# Minibinder replacements against a copper amine oxidase-like N-terminal domain

Target, a copper amine oxidase-like N-terminal domain-containing protein from a Bacillota bacterium (possibly a single domain of it): MGVSLTAATKKLFVPARAAFEAKGAAVSFDAADPKNPVLVARKGATEIRVPINTNLAYVNGTAVELDGVAVFTGSGTTYVPQSAVDLIA

Starting design, a 91-residue minibinder: SLHNEFMLRLLERMAREMRRLLRSVASSVRRMSAEVQEVFRSLVRMYQELRRLIREARESGNPVEIRAVRILARQHLDTIQEFARVVRALQ

Here is the predicted structure of the unmutated complex.
Amino acid sequence: MGVSLTAATKKLFVPARAAFEAKGAAVSFDAADPKNPVLVARKGATEIRVPINTNLAYVNGTAVELDGVAVFTGSGTTYVPQSAVDLIA
Amino acid sequence: SLHNEFMLRLLERMAREMRRLLRSVASSVRRMSAEVQEVFRSLVRMYQELRRLIREARESGNPVEIRAVRILARQHLDTIQEFARVVRALQ
Repeated sequence: MGVSLTAATKKLFVPARAAFEAKGAAVSFDAADPKNPVLVARKGATEIRVPINTNLAYVNGTAVELDGVAVFTGSGTTYVPQSAVDLIA
Repeated sequence: SLHNEFMLRLLERMAREMRRLLRSVASSVRRMSAEVQEVFRSLVRMYQELRRLIREARESGNPVEIRAVRILARQHLDTIQEFARVVRALQ
């Protein structure tokens, strides 16, 4: 019951900056390779890197599979699955 | 272009489907836990965001933006479908 609801919550897409900042993380965008931009969220000793157009996040370099694909819109907003935001304690 | 118009109309159909699904469970959700109700409100909020993104994509006509919005819409519709299944199982 709670497990099923948690699964639906993990798939919920949210505006990444607002969601990460609400958990106290600082957000930046790494476009050193413009073909492969990365959303970066940092809080304390934790760094989350979310490569755009992938279903992956890297927690201090360790890969974690997300429940959806991170998307950057033409309006400049990145949307990530809630499961990416949940990687911040 | 004709391809852009096809994709925009697809997006608009997906948004109508999201609305229908959310409305179909709304009354049941009100009788459920605060946690279920909070998830429902978040789903509605993102649905409203998608409606705005679809409108902006139509106004811009930018195929890159249309594709991005399509990916979001597909994923959100899938999430709403899963949520609706959970709510129906809890009834």

The target site includes a helical stretch bearing Leu5 and Lys11, a loop residue at Leu12, and strands bearing Phe13, Val71, Thr73 and Tyr79. Loops on either side of the Val71 strand supply Val69, Gly74 and Ser75. The binder lays its second and third helices across this largely nonpolar surface.

All structures and binding changes described here are computational predictions, not observations. Each mutant is compared with the baseline, the best design up to that point.

## E49Y+Q75H

E49Y+Q75H is predicted to weaken binding greatly. In the starting design, binder Glu49 in helix 2 hydrogen-bonds to target Tyr79. Binder Gln75 in helix 3 lies against target Phe13, Gly68 and Val69 and bonds to the Val69 backbone. The mutant cannot be placed reliably on the target. Rigid rings may be unable to reproduce the bonds made by these flexible side chains, but either replacement could be responsible.

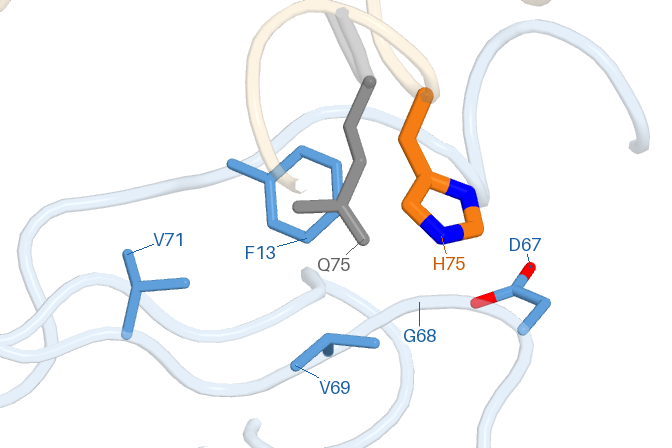
Q75H near target Phe13, Gly68, Val69 and Val71, with the old side chain gray, the new one orange and target residues blue. The close-ups each come from a single predicted structure, whose polar contacts are dashed; the discussion ignores those that don't recur across predictions.

## A68S+E82D

With A68S+E82D, both in helix 3, predicted affinity rises. Binder Ala68 only grazes target Val71, Phe72 and Thr73, whereas serine adds a hydroxyl that bonds to the Phe72 backbone. Binder Asp82 keeps the salt bridge that glutamate makes with target Lys11 and also meets target Val3. Either change could help, and both enter the baseline.

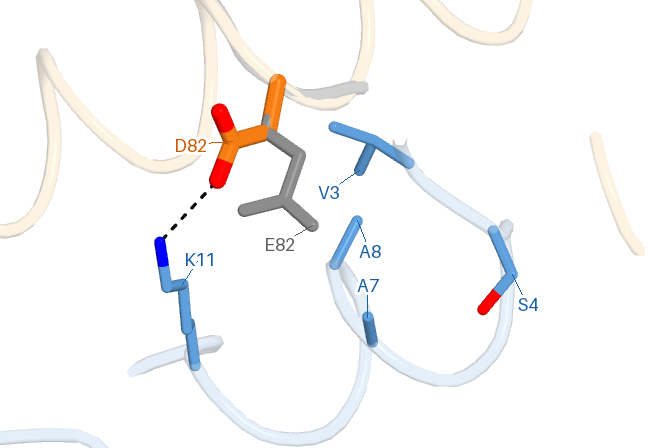
E82D beside target Val3, Ser4, Ala8 and Lys11.

## L53D+R85E

L53D+R85E lowers predicted affinity. Binder Leu53, in helix 2, rests on target Thr73 and Tyr79, while aspartate makes only glancing contact with these and Ser75. Binder Met46 and Glu49 also lose hold of Tyr79, although Met46 gains target Leu12 and binder His76 gains target Phe13. Binder position 85 has no lasting contact in either form. A poorly paired charge in place of leucine is a plausible cost. The baseline stays.

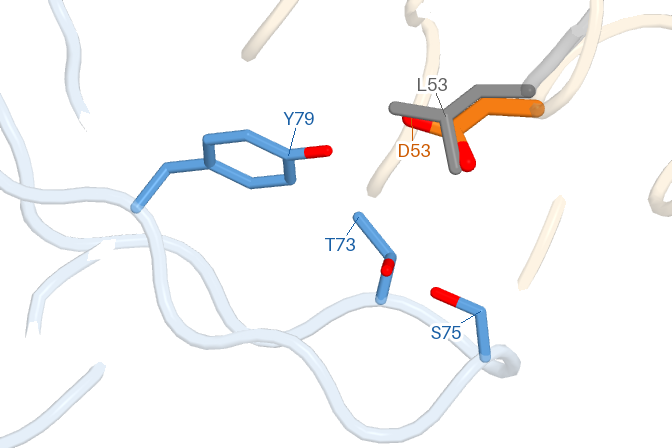
L53D with target Thr73, Ser75 and Tyr79.

## L53D+I71Y

Predicted affinity falls with L53D+I71Y. Binder Asp53 retains target Thr73 but not Tyr79. In helix 3, binder Ile71 covers target Val69 and Val71, whereas tyrosine lies against target Val69 and Asn53. The whole binder shifts: its Val64 reaches target Lys35, Pro37 and Asn53, while its Ser42 and Leu43 leave target Leu12 and its Met46 leaves target Phe13. The new contacts apparently fail to repay those losses, and the mutant is set aside.

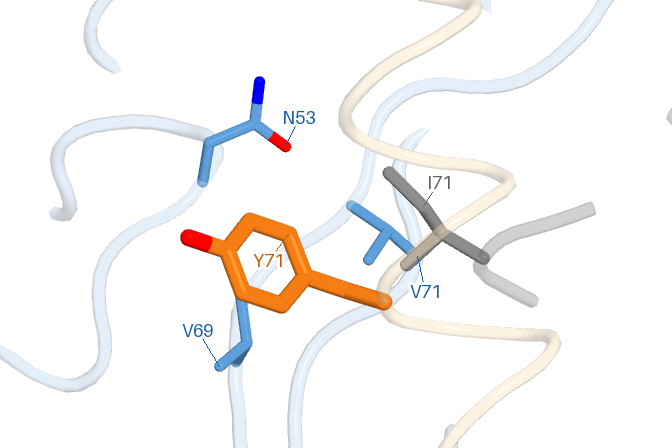
I71Y among target Asn53, Val69 and Val71.

## L53D

On its own, L53D is predicted to weaken binding. The aspartate hydrogen-bonds to target Tyr79 but gives up leucine's packing against that ring and target Thr73. Binder Met46 and Glu49 again lose Tyr79. In this background, the aspartate seems to take over Glu49's hydrogen bond at the expense of nonpolar contact. The baseline keeps leucine.

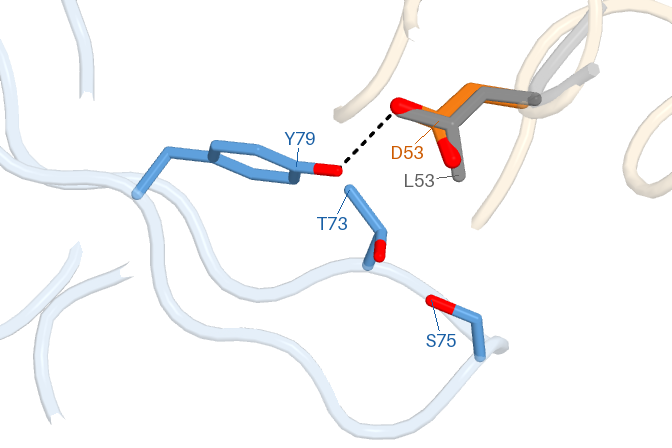
L53D next to target Thr73, Ser75 and Tyr79.

## L11A

L11A causes a steep fall in predicted affinity, and no dependable bound arrangement emerges. Binder Leu11 sits in helix 1 and has no sustained contact with the target, so the interface does not explain the result. The leucine may support the binder's helical bundle, where alanine would leave a cavity. It is retained.

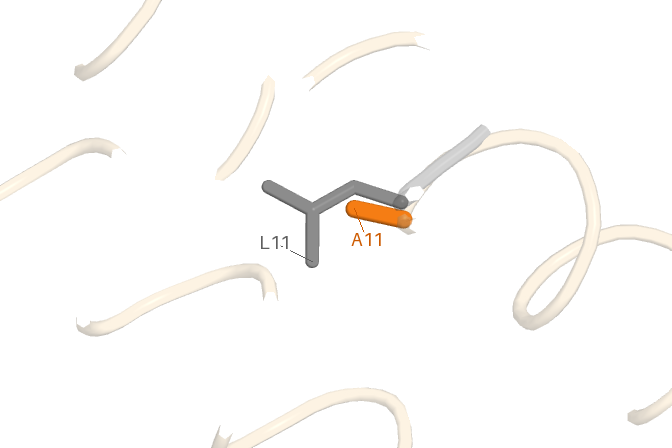
L11A, with the mutant laid onto the baseline's pose and no target residue close enough to draw.

## L53D+E65D

L53D+E65D is predicted to strengthen binding. Binder Asp53 now hydrogen-bonds to target Thr73, Ser75 and Tyr79 while staying in close contact with Thr73 and Tyr79. In helix 3, shortening binder Glu65 to aspartate reduces its contact with target Gly74 to a light touch. Binder Met46 trades target Phe13 and Tyr79 for Leu12, Glu49 loses its bond to Tyr79, and His76 gains Phe13.

Because L53D alone is unfavorable, E65D makes the difference in this background. The shorter side chain may let the binder settle where Asp53 can reach the surrounding hydroxyls. Both replacements join the baseline.

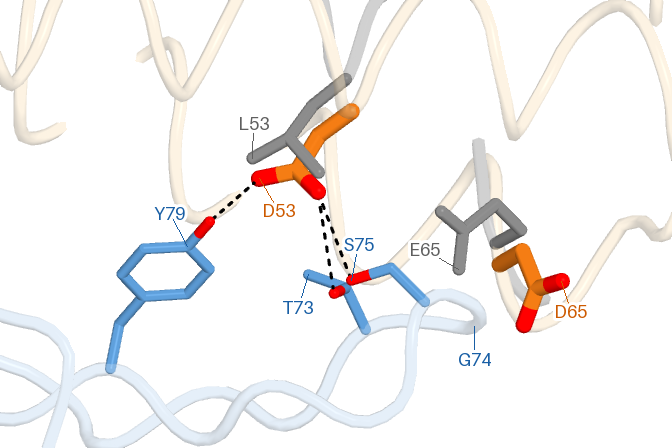
L53D and E65D around target Thr73, Gly74, Ser75 and Tyr79.

## L50I

Predicted affinity rises sharply with L50I. Neither leucine nor isoleucine at this helix 2 position makes persistent contact with the target, but the neighbors change. Binder Met46 returns from target Leu12 to Phe13 and Tyr79, binder Glu49 regains its hydrogen bond to Tyr79, and binder His76 leaves Phe13. Isoleucine branches closer to the backbone and may adjust how the helices fit together, letting Met46, Glu49 and Asp53 all engage Tyr79. L50I is carried forward.

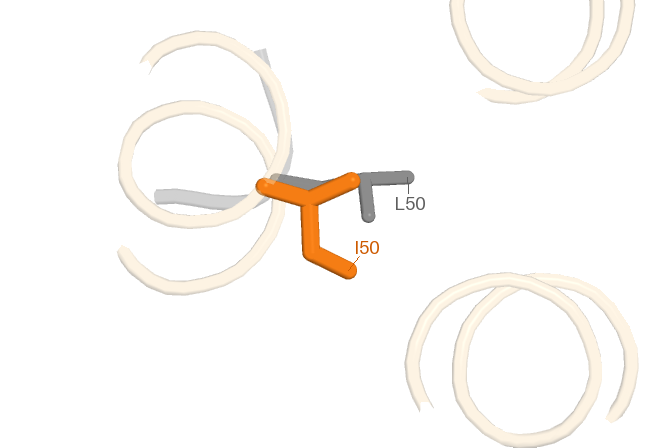
L50I, with no target residue near enough to be drawn.

## E49D+D65E

E49D+D65E is predicted to weaken binding substantially. Binder Asp49 still touches target Tyr79 but lacks glutamate's hydrogen bond, presumably through shorter reach. In the current baseline, binder Asp65 bonds to the backbone of target Gly74, whereas glutamate merely rests against that residue. Binder Asp53 also loses its packing with Tyr79, and binder Val69 leaves target Thr73. Both charges are preserved, which points to side-chain length at one or both positions. Neither replacement is kept.

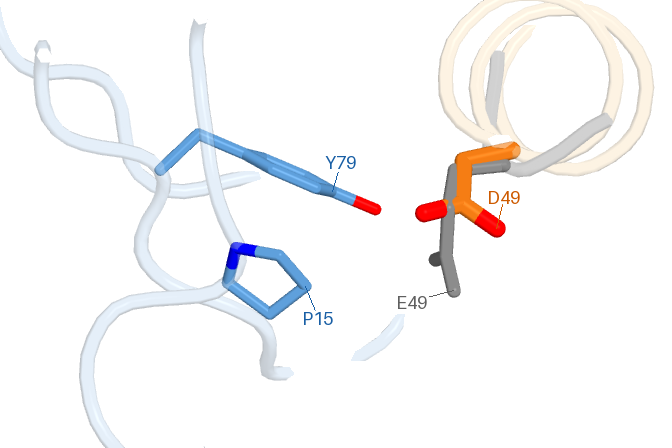
E49D beside target Pro15 and Tyr79.

## R52E+F83I

R52E+F83I leaves predicted affinity essentially unchanged. Binder Arg52 in helix 2 hydrogen-bonds to target Ser75, and glutamate drops that contact. In helix 3, binder Phe83 meets target Leu5, while isoleucine meets Ala8 instead. Binder Ser42 loses target Leu12. These contacts appear negotiable, though opposing effects could be cancelling. The baseline stands.

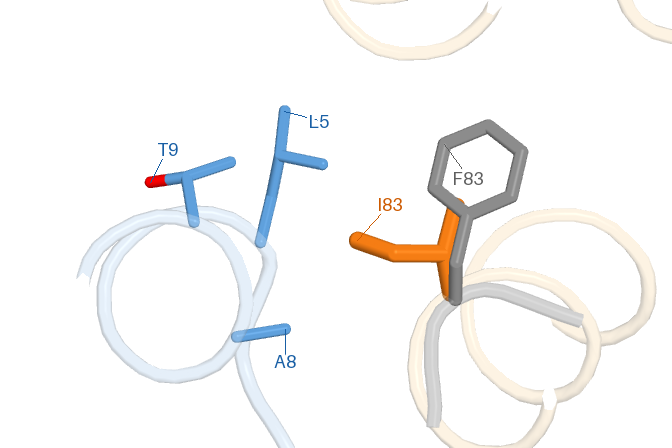
F83I near target Leu5, Ala8 and Thr9.

## V36I+L72F

With V36I+L72F, predicted affinity drops sharply and the binder's placement becomes uncertain. Binder Val36 in helix 2 only brushes target Leu5, but binder Leu72 in helix 3 nestles among target Phe13, Val71 and Tyr79. A phenyl ring may overcrowd that space, although the extra bulk at position 36 cannot be ruled out. The mutant is dropped.

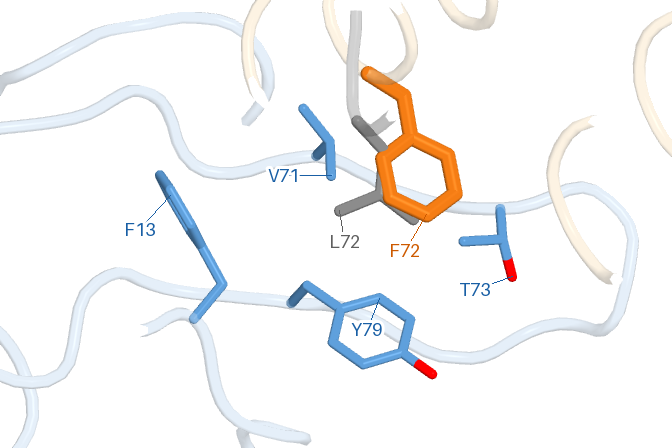
L72F amid target Phe13, Val71, Thr73 and Tyr79.

## S42A+M46Y

S42A+M46Y, both in helix 2, is predicted to weaken binding severely. Alanine loses binder Ser42's contact with target Leu12. Binder Met46 spans target Phe13 and Tyr79, while tyrosine turns toward target Val14 and Pro15. Binder Glu49 no longer lies against Tyr79, and binder Asp53 loses its bonds to target Thr73 and Tyr79. Gains elsewhere, at target Val3, Leu5 and Phe13, evidently do not compensate. The stiff ring may fit less well than flexible methionine, and the baseline is unchanged.

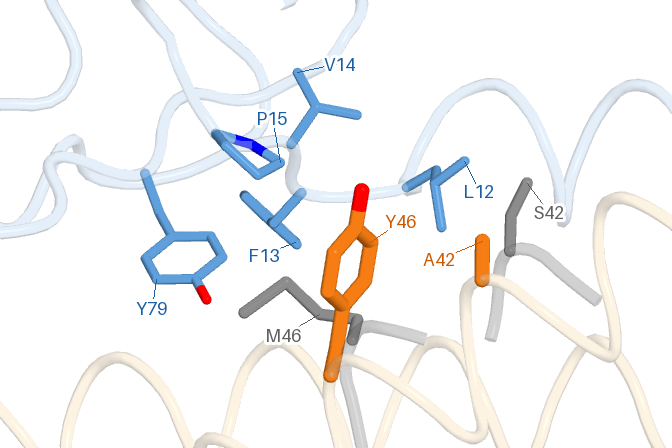
S42A and M46Y with target Leu12, Phe13, Val14, Pro15 and Tyr79.

## M46I+D65N

Predicted affinity falls a long way with M46I+D65N. Binder Ile46 touches target Pro15 instead of Phe13 and Tyr79, and binder Glu49 and Asp53 both lose packing with Tyr79. Asparagine at binder position 65 preserves the bond to the target Gly74 backbone. The contacts therefore cast suspicion on the branched isoleucine, though removing the charge at 65 may also matter. Neither is adopted.

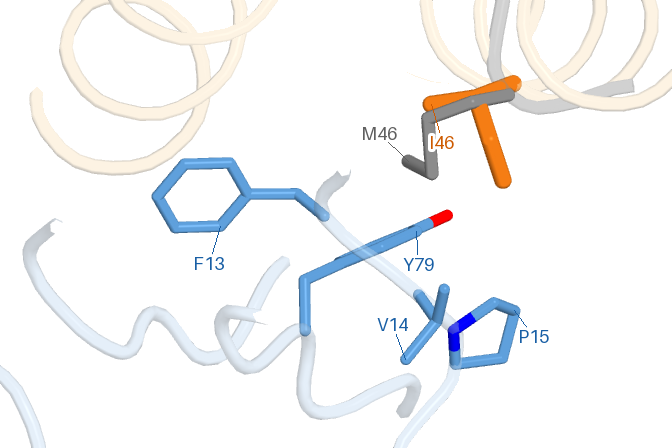
M46I near target Phe13, Val14, Pro15 and Tyr79.

## V36D+M46V

V36D+M46V also brings a large fall in predicted affinity. Binder Val46 scarcely reaches target Phe13 and misses Tyr79. Binder Asp36 makes fuller contact with target Leu5 than valine does, but puts a charge against a nonpolar side chain. Binder Leu90 gains Leu5 as Glu35 loses it, Ser42 leaves target Leu12, and Asp53 loses packing with Tyr79. Every departure from Met46 has disrupted contact with the target's aromatic pair, though always alongside another replacement. The baseline holds.

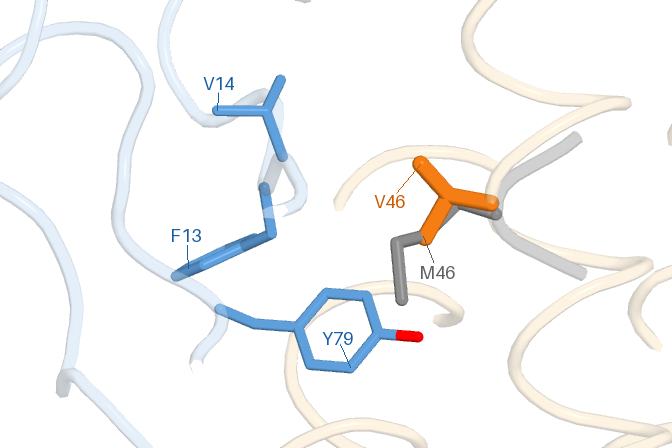
M46V facing target Phe13, Val14 and Tyr79.

## I71Y

I71Y alone is predicted to weaken binding. Binder Ile71 sits against target Val69 and Val71, whereas tyrosine only skims Val71. A new contact between binder Ala89 and target Met1 does not make up the difference. Together with L53D+I71Y, this suggests that a compact aliphatic side chain fits the valines better than a long ring with a polar tip. Isoleucine stays.

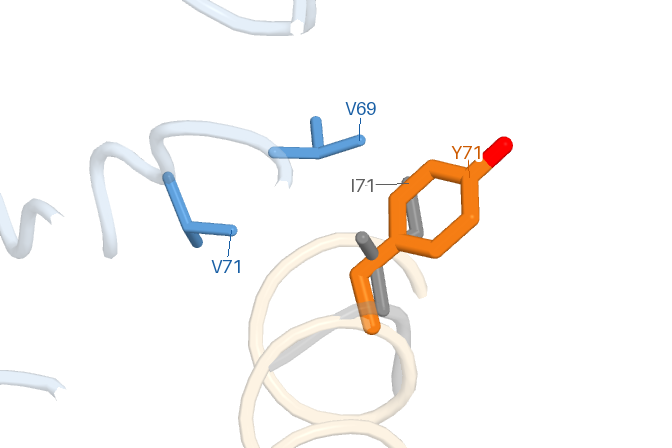
I71Y beside target Val69 and Val71.

## Q37R+D53L

Q37R+D53L lowers predicted affinity. Binder position 37, in helix 2, stays clear of the target with either side chain. Restoring leucine at binder position 53 preserves packing with target Thr73 and Tyr79 but removes the hydrogen bonds to these residues and Ser75. Binder Glu56 also leaves Ser75, and binder Val69 leaves Thr73. Although Q37R is not tested alone, the result fits aspartate being preferable once its surroundings support those bonds. The baseline keeps Gln37 and Asp53.

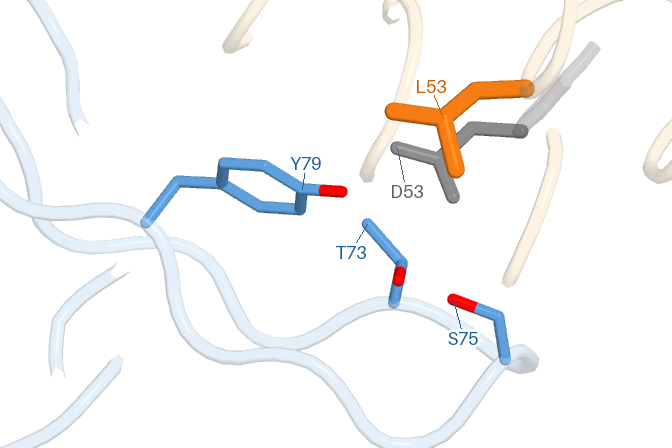
D53L with target Thr73, Ser75 and Tyr79.

## E35D+Q75N

E35D+Q75N is predicted to weaken binding markedly. In helix 2, binder Asp35 retains little of glutamate's contact with target Leu5. Binder Asn75 still touches target Phe13, but bonds to the backbone of target Lys11 instead of Val69. Binder Ser42 and Leu43 lose target Leu12, and binder Val69 loses target Thr73. Both replacements remove a methylene, so lost reach is a likely cause, though it cannot be assigned to just one. The longer residues remain.

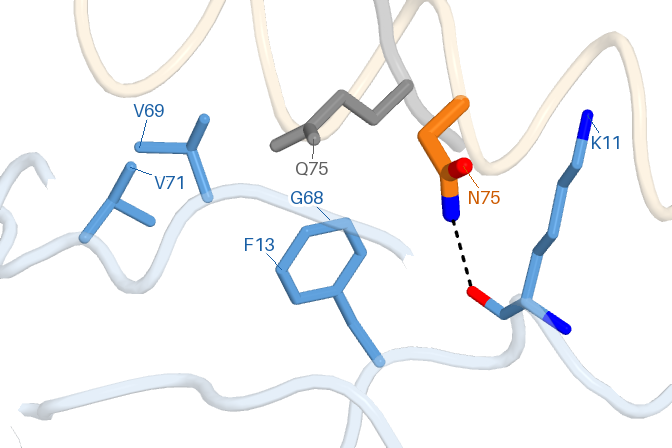
Q75N among target Lys11, Phe13, Gly68, Val69 and Val71.

## E49N+T79V

Predicted affinity falls steeply with E49N+T79V. Binder Asn49 touches target Tyr79 without hydrogen-bonding to it, as aspartate did. In helix 3, binder Thr79 bonds to the backbone of target Lys11. Valine has a similar shape and lies against target Lys11 and Leu12, but has no hydroxyl to make that bond. Binder Leu72 also loses target Val71. Nonpolar contact seems a poor substitute for one or both hydrogen bonds, and the pair is discarded.

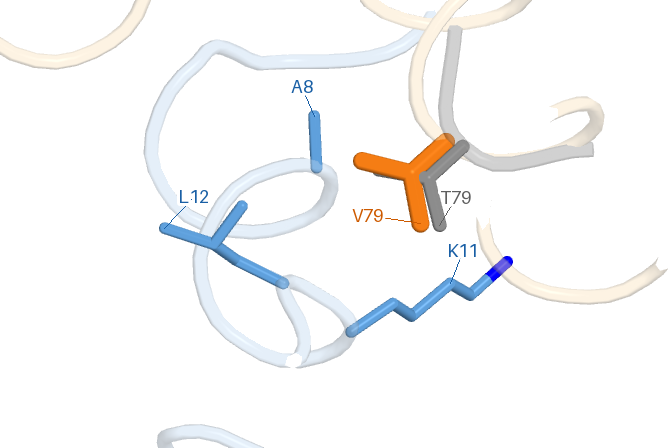
T79V beside target Ala8, Lys11 and Leu12.

## L72I+D82E

L72I+D82E is predicted to weaken binding. Binder Ile72 keeps leucine's partners, target Phe13, Val71 and Tyr79, and binder Ser68 gains contact with target Thr73. Binder Glu82 lies against target Ala8, giving up aspartate's contact with target Val3 and its salt bridge to Lys11. That bridge is the most visible loss, but glutamate forms it in the starting design, so its loss here probably depends on context. Isoleucine's different shape may also contribute. Neither replacement is kept.

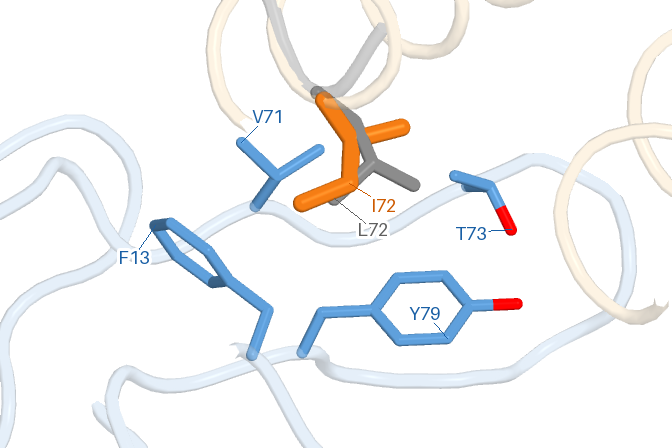
L72I surrounded by target Phe13, Val71, Thr73 and Tyr79.

## The resulting design and what the target favors

The best design is the L50I mutant, which carries L50I+L53D+E65D+A68S+E82D relative to the start. Its predicted affinity is far higher than the starting design's, and its interface is modelled with confidence.

Final sequence: SLHNEFMLRLLERMAREMRRLLRSVASSVRRMSAEVQEVFRSLVRMYQEIRRDIREARESGNPVDIRSVRILARQHLDTIQDFARVVRALQ

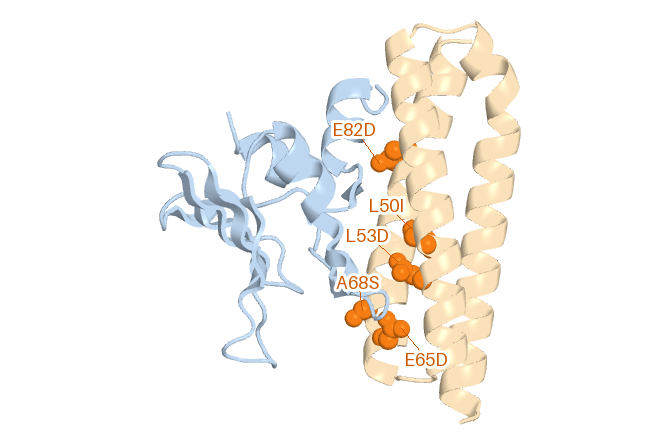
The whole final complex, with the target pale blue, the binder pale orange and side chains that differ from the start as orange spheres.

The predictions favor a closely fitted aliphatic center. Binder Met46 and Leu72 cover target Phe13 and Tyr79, and binder Ile71 covers target Val69 and Val71. Mutants with aromatic rings at these binder positions, or β-branched residues at 46 or 72, all fare worse, though only I71Y is tested alone. Toward the target's N-terminus, binder Val39 and Phe83 meet Leu5, and binder Leu43 meets Leu12.

Around that center, the predictions favor polar side chains of the appropriate length. Binder Glu49 reaches target Tyr79, and binder Asp53 engages the hydroxyls of target Thr73, Ser75 and Tyr79, paying off only in designs that also have Asp65. Binder Asp65, Ser68, Gln75 and Thr79 bond to the target backbone at Gly74, Phe72, Val69 and Lys11, respectively, while binder Asp82 pairs with the charge of target Lys11. Most of this evidence comes from paired replacements, but it argues against shortening Glu49 or Gln75, lengthening Asp65, or removing the Thr79 hydroxyl. Binder Arg52 and Phe83 appear more tolerant.

Away from the interface, the predictions favor isoleucine at binder position 50 and leucine over alanine at position 11. Each has a large computed effect without steady contact with the target, probably through the way it holds the binding helices in place.